# Fitting a helical minibinder to transmembrane protein 254

A tyrosine sat at the heart of this site on transmembrane protein 254 from Filarioidea, offering a binder its ring, its hydroxyl and its backbone.

Target sequence, possibly one domain of the protein: MNDFFKSPHLMWWILVPVALLINFMTWYDAHWFGQFGVSGKFLELLGVRFPSFFIATNLFALIAHLGESMYSLKLCNLLRISRNNTLKWMLQTFILGYPSLRILLSRNVMSRHR

Starting minibinder, 79 residues: DDDDDDDDDEVEALEDALMEAIQAQVPDEEKIFDAIGETLEDMVSGKASPSDLLELIIKMLFHYLKGQFLVLMYIAVSQ

A model of the two together, with the target as the first chain:
Amino acid sequence: MNDFFKSPHLMWWILVPVALLINFMTWYDAHWFGQFGVSGKFLELLGVRFPSFFIATNLFALIAHLGESMYSLKLCNLLRISRNNTLKWMLQTFILGYPSLRILLSRNVMSRHR
Amino acid sequence: DDDDDDDDDEVEALEDALMEAIQAQVPDEEKIFDAIGETLEDMVSGKASPSDLLELIIKMLFHYLKGQFLVLMYIAVSQ
């Protein structure tokens, strides 16, 4: 049994939460972005004109990350990872998505390979 | 029995191709992250502009979307 926990590149911890927050805010309060120059006014226009797109992408991201987090639980059980590290994997995968889950997938494929 | 085996071979080949594509993303993203780091240093020195960084961030966003798609497909196929 090889218990482990590993984080992906630090840039993912910055890029993914920021992108998700921007996507949520564009749906929740697009006018807030109107104060941030040309790029902000473009986001404001998109959020005002296409609110259904941003709510659909927010829901898709939530469902995708939740599904990946649940799959990480399955992989942790297969790899016999400790309960504490399993919770860390589920939280990390829920926040980051595939950059976190890929690490578990790589370990599981190696253990299945003959 | 034999017909079922043919379907299993196609699914297994798809799973293998998806996993290979997922793992191949690691060197590609390392290059992009390295380029971002270099561009940030160049911006501090006045050698690069914010638009140079924006281009790399957009490239990383598409890289993330591709990786997310590949992993979701792998999960779906492996069920």
């Amino acid at each position: 049994m090889n218990d482990f926990f590993k984080s992906p590149h630090l840039m993912w911890w910055i890029l993914v939460p920021v992108a998700l927050l921007i996507n949520f805010m564009t749906w929740y309060d697009a006018h807030w972005f109107g104060q941030f120059g040309v790029s902000g006014k473009f986001l404001e226009l998109l959020g005002v004109r296409f609110p259904s797109f941003f709510i659909a992408t927010n829901l898709f991201a939530l469902i995708a990350h939740l599904g990946e987090s649940m799959y990480s639980l399955k992989l942790c059980n297969l790899l016999r990872i400790s309960r504490n590290n399993t919770l860390k994997w589920m939280l990390q995968t829920f926040i980051l998505g595939y950059p976190s889950l890929r690490i578990l997938l790589s370990r599981n494929v190696m253990s299945r390979h003959r | 029995d034999d017909d079922d085996d043919d379907d299993d071979d196609e699914v297994e080949a798809l799973e293998d191709a998806l996993m290979e594509a997922i793992q191949a993303q690691v060197p590609d993203e390392e290059k992009i992250f390295d380029a971002i780091g270099e561009t940030l240093e160049d911006m501090v020195s006045g050698k690069a502009s914010p638009s140079d960084l924006l281009e790399l961030i957009i490239k990383m966003l598409f890289h993330y979307l591709k990786g997310q798609f590949l992993v979701l497909m792998y999960i779906a196929v492996s069920q």

That tyrosine was target Tyr98. From the binder's first helix, Glu29 hydrogen-bonded to it and to target Trp12, and formed a salt bridge with target Arg102. From the second, binder Tyr64, Gln68 and Val71 gathered around it. All structures were modelled, and every binding outcome is a prediction drawn from them rather than a measurement.

## 1. Ile22Ser

Computationally, the binder carrying Ile22Ser bound comparably to the starting design, which remained the running best. In the first helix, Ile22 had rested against target Arg102, which serine hardly reached, and binder His63 lost its hydrogen bond to target Tyr98. Neither contact seemed essential.

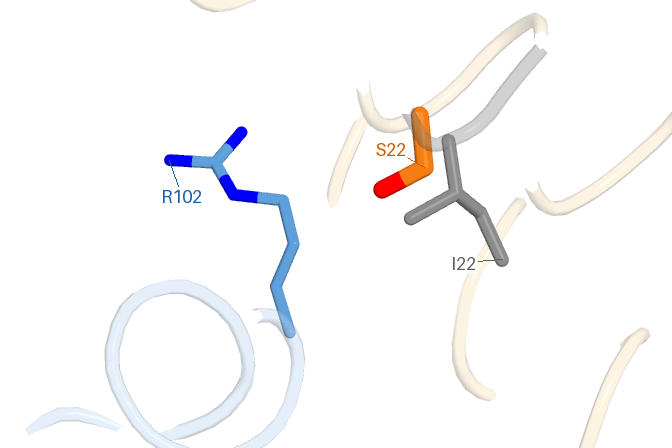
Ile22Ser beside target Arg102, with the old side chain gray, the new one orange and the target blue. The close-ups each come from a single predicted structure, whose polar contacts are dashed; the text follows the consensus of the predictions, so the two can differ.

## 2. Ile22Trp and Tyr64Ile

Once Ile22Trp and Tyr64Ile were made, the binder was predicted to grip more loosely than the running best. Tryptophan lay against target Arg102 and Leu105. Isoleucine still met target Trp12 and Tyr98, but gave up Val16, Pro99 and the hydrogen bonds to His65 and the Leu96 backbone. Those losses were a likely cause, though this step did not separate the mutations.

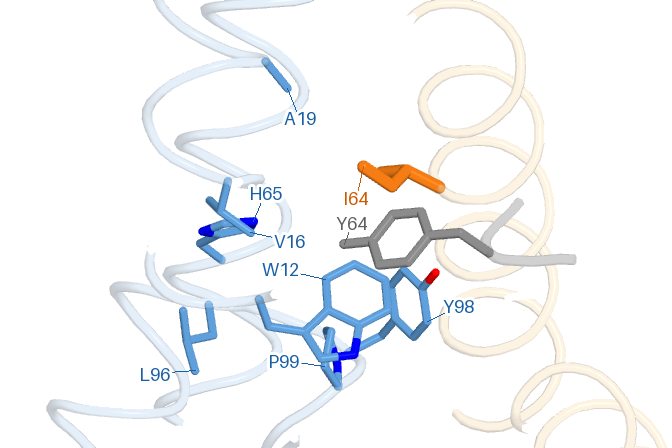
Tyr64Ile among target Trp12, Val16, His65, Leu96, Tyr98 and Pro99.

## 3. Gln79Ile

With Gln79Ile, the modelled complex held about as well as before. The binder's terminal glutamine had only grazed target Tyr71 and Lys74, and isoleucine found no lasting partner, so little was apparently at stake. The mutation was not kept.

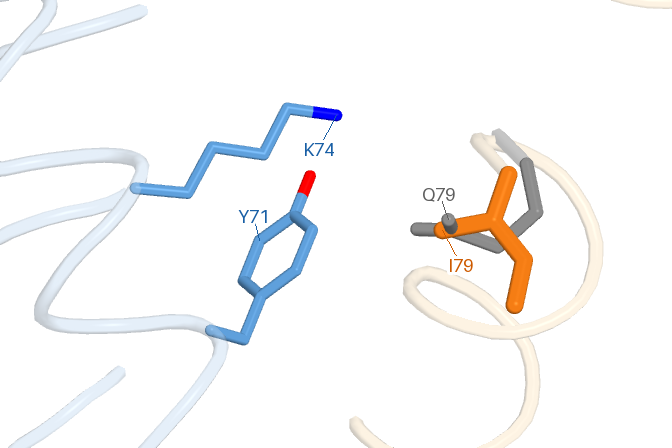
Gln79Ile near target Tyr71 and Lys74.

## 4. Gly67Leu and Ile75Trp

In the calculations, the binder carrying Gly67Leu and Ile75Trp bound far less favorably than the running best. Both enlarged the second helix: leucine pressed on target Tyr98, and tryptophan stayed against target Tyr71. Binder Val26 lost target Arg102, while binder His63 lost target Trp12 and Tyr98, suggesting that the added bulk displaced neighbouring contacts.

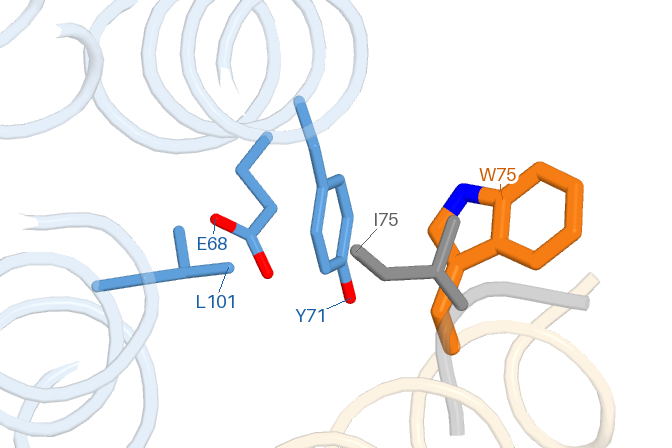
Ile75Trp beside target Glu68, Tyr71 and Leu101.

## 5. Glu29Lys and Gln68Phe

With Glu29Lys and Gln68Phe in place, the expected grip was far looser than the running best's. The binder could not be placed reliably, so its new contacts are unknown. Lysine would bring a positive charge toward target Arg102, and phenylalanine could not replace glutamine's hydrogen bonds to target Glu68 and the Tyr98 backbone. Either might have been responsible.

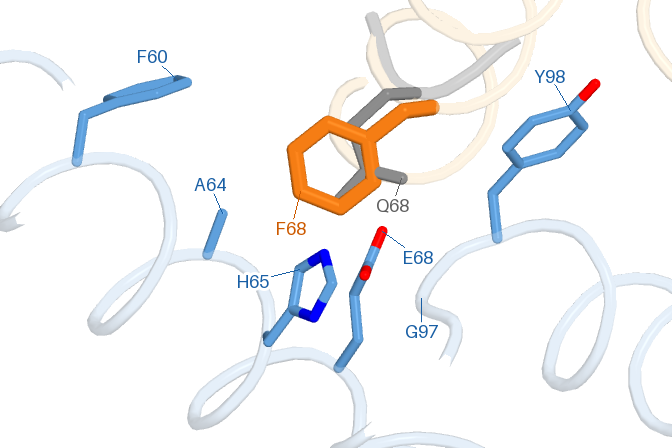
Gln68Phe, laid onto the earlier design's pose, near target His65, Glu68 and Tyr98.

## 6. Gln25Leu

Owing to Gln25Leu, the complex was predicted to strengthen, and this became the running best. Glutamine in the first helix had merely brushed target Tyr98 and Arg102, whereas leucine settled against Tyr98. A nonpolar side chain probably covered the aromatic ring better, with no amide to strip of water.

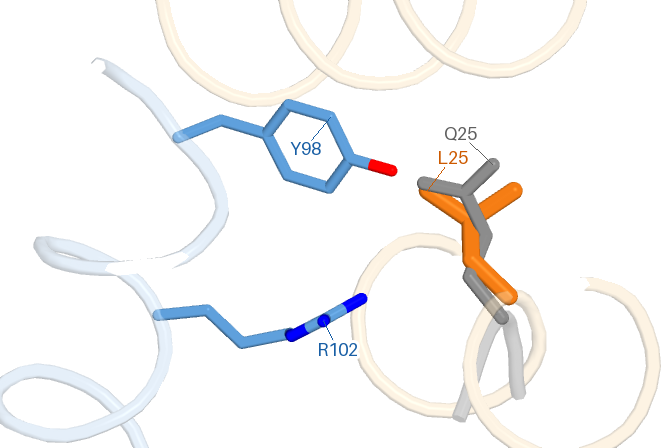
Gln25Leu beside target Tyr98 and Arg102.

## 7. Phe33Leu

The binder carrying Phe33Leu was computed to bind much like the running best, which stayed unchanged. Phenylalanine in the first helix had covered target His9, Met11, Trp12 and Leu15; leucine retained only His9 and Met11. A smaller hydrophobic side chain appeared sufficient on this patch.

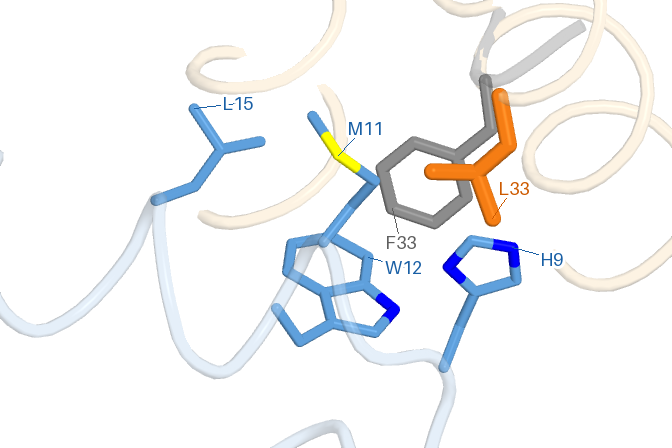
Phe33Leu facing target His9, Met11, Trp12 and Leu15.

## 8. Gly67Val and Tyr74Ile

After Gly67Val and Tyr74Ile, the binder was predicted to hold far more loosely than the running best. Isoleucine kept the tyrosine's contact with target Leu105. Valine moved against target Tyr98, which lost its packing with binder Leu25 and its backbone hydrogen bond with binder Gln68. As in step 4, a side chain at position 67 may have crowded the site, though neither step isolated it.

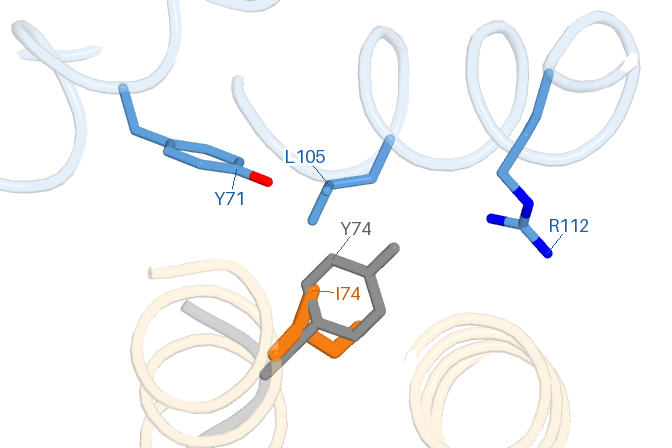
Tyr74Ile near target Tyr71, Leu105 and Arg112.

## 9. Leu72Val and Ser78Leu

With Leu72Val and Ser78Leu, both in the second helix, the modelled complex weakened. The shorter valine scarcely reached target Ala64 and Glu68, where Leu72 had rested. Binder Ser78 had hydrogen-bonded to target Tyr71, and its replacement made no stable contact. Either loss could have contributed.

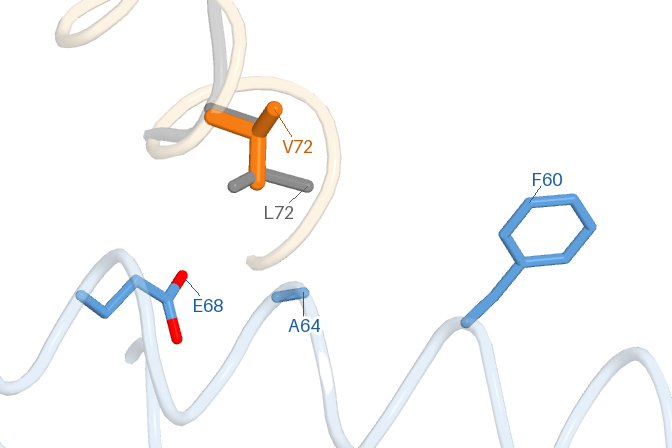
Leu72Val near target Phe60, Ala64 and Glu68.

## 10. Glu29Ala and Phe33Ala

Computationally, the binder carrying Glu29Ala and Phe33Ala bound less well than the running best. Binder Ala29 still touched target Trp12, but the hydrogen bonds to Trp12 and Tyr98 and the salt bridge to Arg102 were gone. Binder Ala33 kept the same partners as the tolerated leucine in step 7, which pointed toward the glutamate, although alanine also buries less surface than leucine.

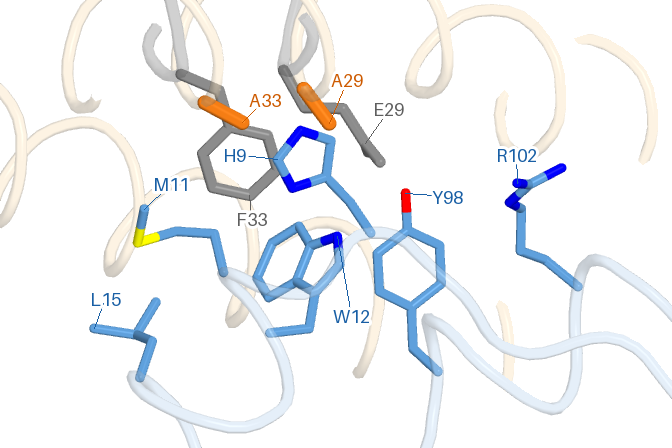
Glu29Ala and Phe33Ala with target His9, Met11, Trp12, Leu15, Tyr98 and Arg102.

## 11. Gln23Glu and Met60Ile

Once Gln23Glu and Met60Ile were made, the predicted grip tightened, and both joined Leu25 in the running best. Glutamate hydrogen-bonded to target Ser106, which glutamine had only skimmed. Isoleucine kept methionine's packing against target Trp12 and Leu15, perhaps with less flexibility to lose. Further along the first helix, binder Glu12 and Asp16 engaged target His113, and Asp16 paired with target Arg112. Neither mutation could be credited alone.

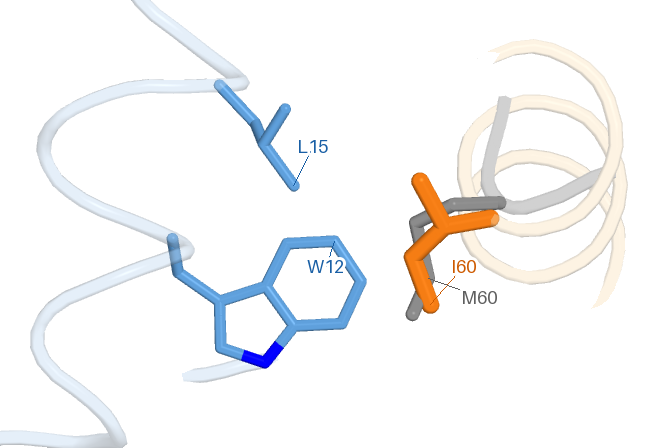
Met60Ile against target Trp12 and Leu15.

## 12. Tyr64Gly and Gln68Glu

Owing to Tyr64Gly and Gln68Glu, the complex was predicted to weaken greatly. Glycine preserved none of the tyrosine's packing or hydrogen bonds. The new glutamate lay against target Phe60 and Ala64, without glutamine's hydrogen bonds and near the negative charge of target Glu68. Both an emptied pocket and repulsion were plausible causes.

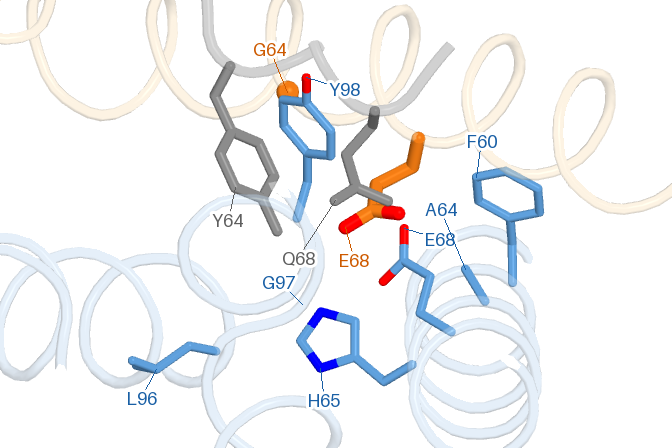
Tyr64Gly and Gln68Glu with target Phe60, Ala64, His65, Glu68 and Tyr98.

## 13. Gln68Glu

The binder carrying only Gln68Glu bound, by calculation, comparably to the running best, and was not kept. Glutamate retained the hydrogen bond to the target Tyr98 backbone and found another to target His65, perhaps offsetting the like charge of target Glu68. This implicated Tyr64Gly in the previous step's large loss.

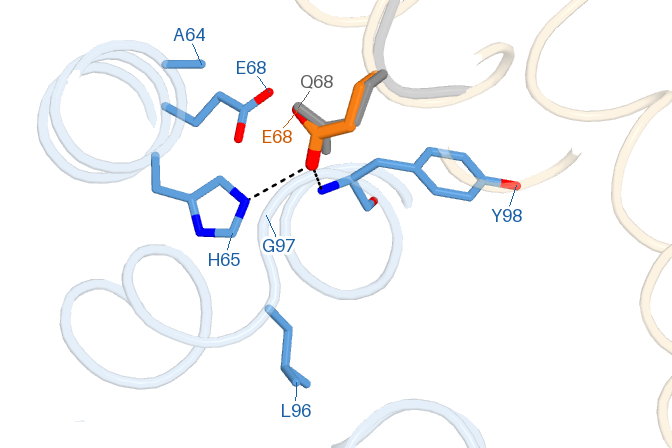
Gln68Glu near target His65, Glu68 and Tyr98.

## 14. Tyr64Leu

With Tyr64Leu made, the binder was expected to grip far more loosely than the running best. Leucine touched target Trp12 and Tyr98 but missed Val16 and Pro99, and had no hydroxyl for His65 or the Leu96 backbone. New contacts elsewhere did not compensate. Together with the isoleucine and glycine variants, this suggested a pocket needing tyrosine's reach and polar tip.

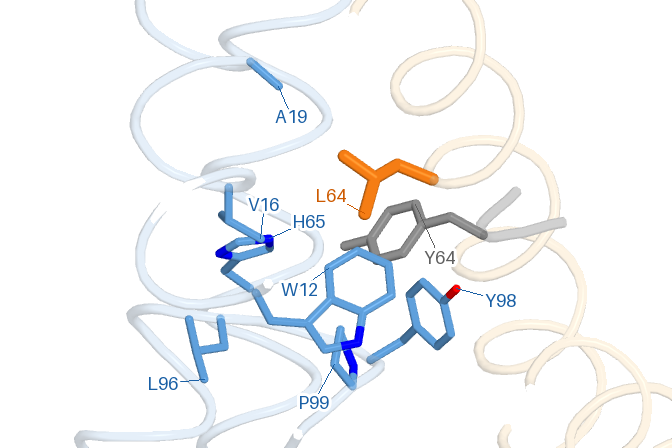
Tyr64Leu among target Trp12, Val16, His65, Leu96, Tyr98 and Pro99.

## 15. Leu14Ile

After Leu14Ile, the computed complex stayed about as stable, and the running best stood. Neither side chain at this first-helix position made lasting contact with the target, consistent with a conservative swap outside the interface.

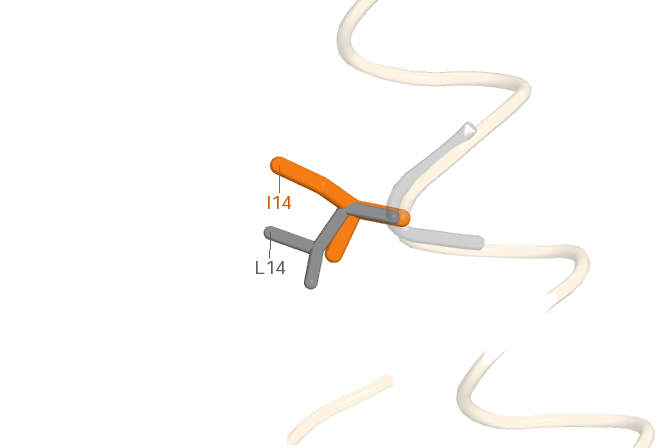
Leu14Ile, with no target residue close enough to draw.

## 16. Ser51Ala and Gln68Glu

In the models, the binder carrying Ser51Ala and Gln68Glu bound on a par with the running best, and neither mutation was retained. Binder position 51 had no regular target partner before or after. Glutamate again hydrogen-bonded to target His65 and the Tyr98 backbone, echoing step 13.

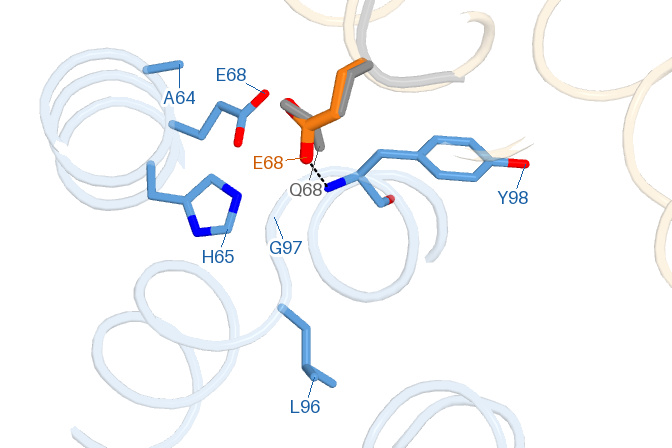
Gln68Glu with target Ala64, His65, Glu68 and Tyr98.

## 17. Leu54Ala

Once Leu54Ala was made, the predicted grip roughly matched that of the running best, which remained in place. This second-helix leucine had only glanced off target Ser39, so losing that touch presumably cost little.

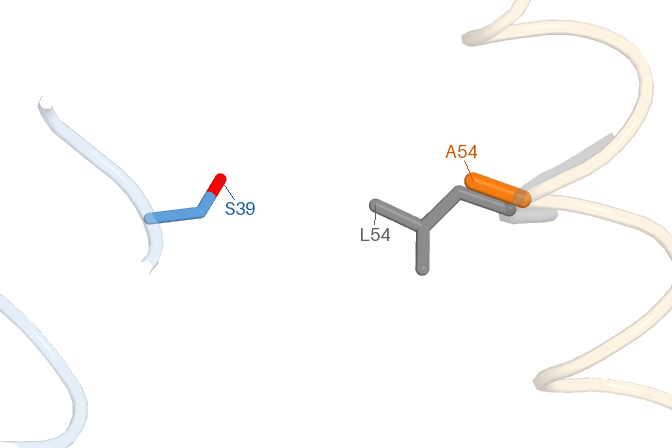
Leu54Ala near target Ser39.

## 18. Leu72Tyr

With Leu72Tyr, the complex was predicted to hold much as before, and leucine stayed. Tyrosine preserved the packing against target Ala64 and Glu68 and added a hydrogen bond to the Ala64 backbone. Binder Ile75 and Ser78 lost contacts, however, possibly cancelling that gain.

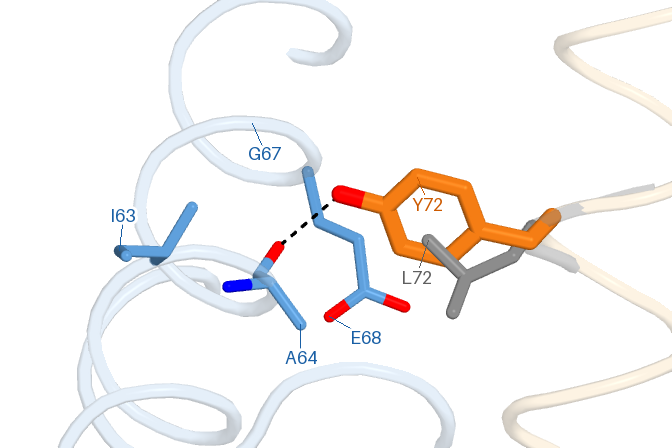
Leu72Tyr beside target Ile63, Ala64, Gly67 and Glu68.

## 19. Tyr74Leu and Gln79Arg

Computationally, the binder carrying Tyr74Leu and Gln79Arg bound less favorably than the running best. Leucine still met target Leu105 and arginine only grazed target Lys74, so the local contacts explained little. Farther away, binder Glu12 and Asp16 lost contacts with target His113, but that had also happened without penalty in step 16.

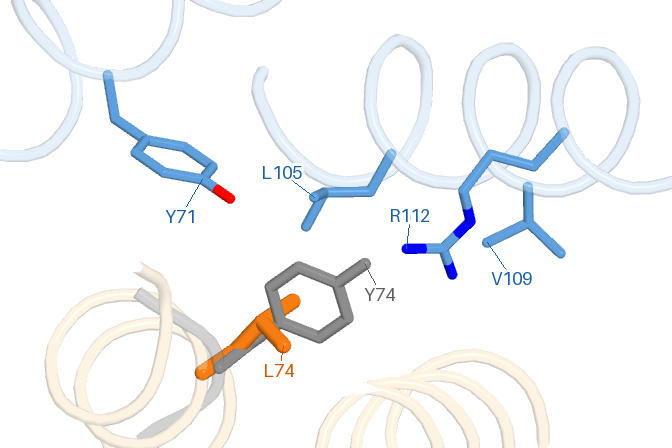
Tyr74Leu near target Tyr71, Leu105, Val109 and Arg112.

## What this target wants

The overall best came from step 11. It carried Gln23Glu, Gln25Leu and Met60Ile, had a confidently modelled interface, and was predicted to bind far better than the start.

Final sequence: DDDDDDDDDEVEALEDALMEAIEALVPDEEKIFDAIGETLEDMVSGKASPSDLLELIIKILFHYLKGQFLVLMYIAVSQ

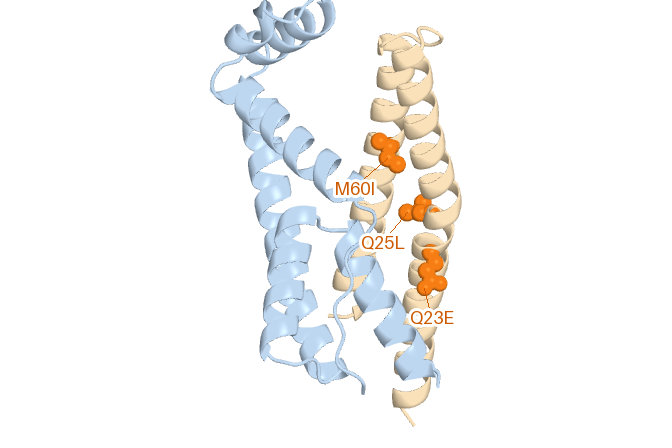
The whole final complex, with the target pale blue, the binder pale orange and side chains differing from the start as orange spheres.

The predictions favored, most clearly, tyrosine at binder position 64, filling the pocket by target Trp12 and Tyr98 while hydrogen-bonding to His65 and the Leu96 backbone. They also favored leucine at binder position 25 against target Tyr98 and, as a pair, binder Glu23 by target Ser106 and binder Ile60 by target Trp12 and Leu15. Paired mutations supported keeping binder Glu29 opposite target Arg102 and, more tentatively, binder Tyr74.

Other binder positions allowed some choice: phenylalanine or leucine at 33, a hydrogen-bonding glutamine or glutamate at 68, and leucine or tyrosine at 72. The predictions argued against a smaller, nonpolar residue at 64 and, on paired evidence only, against removing or reversing the charge at 29, shortening 72, or putting bulk in place of binder Gly67, where target Tyr98 appeared to need the room.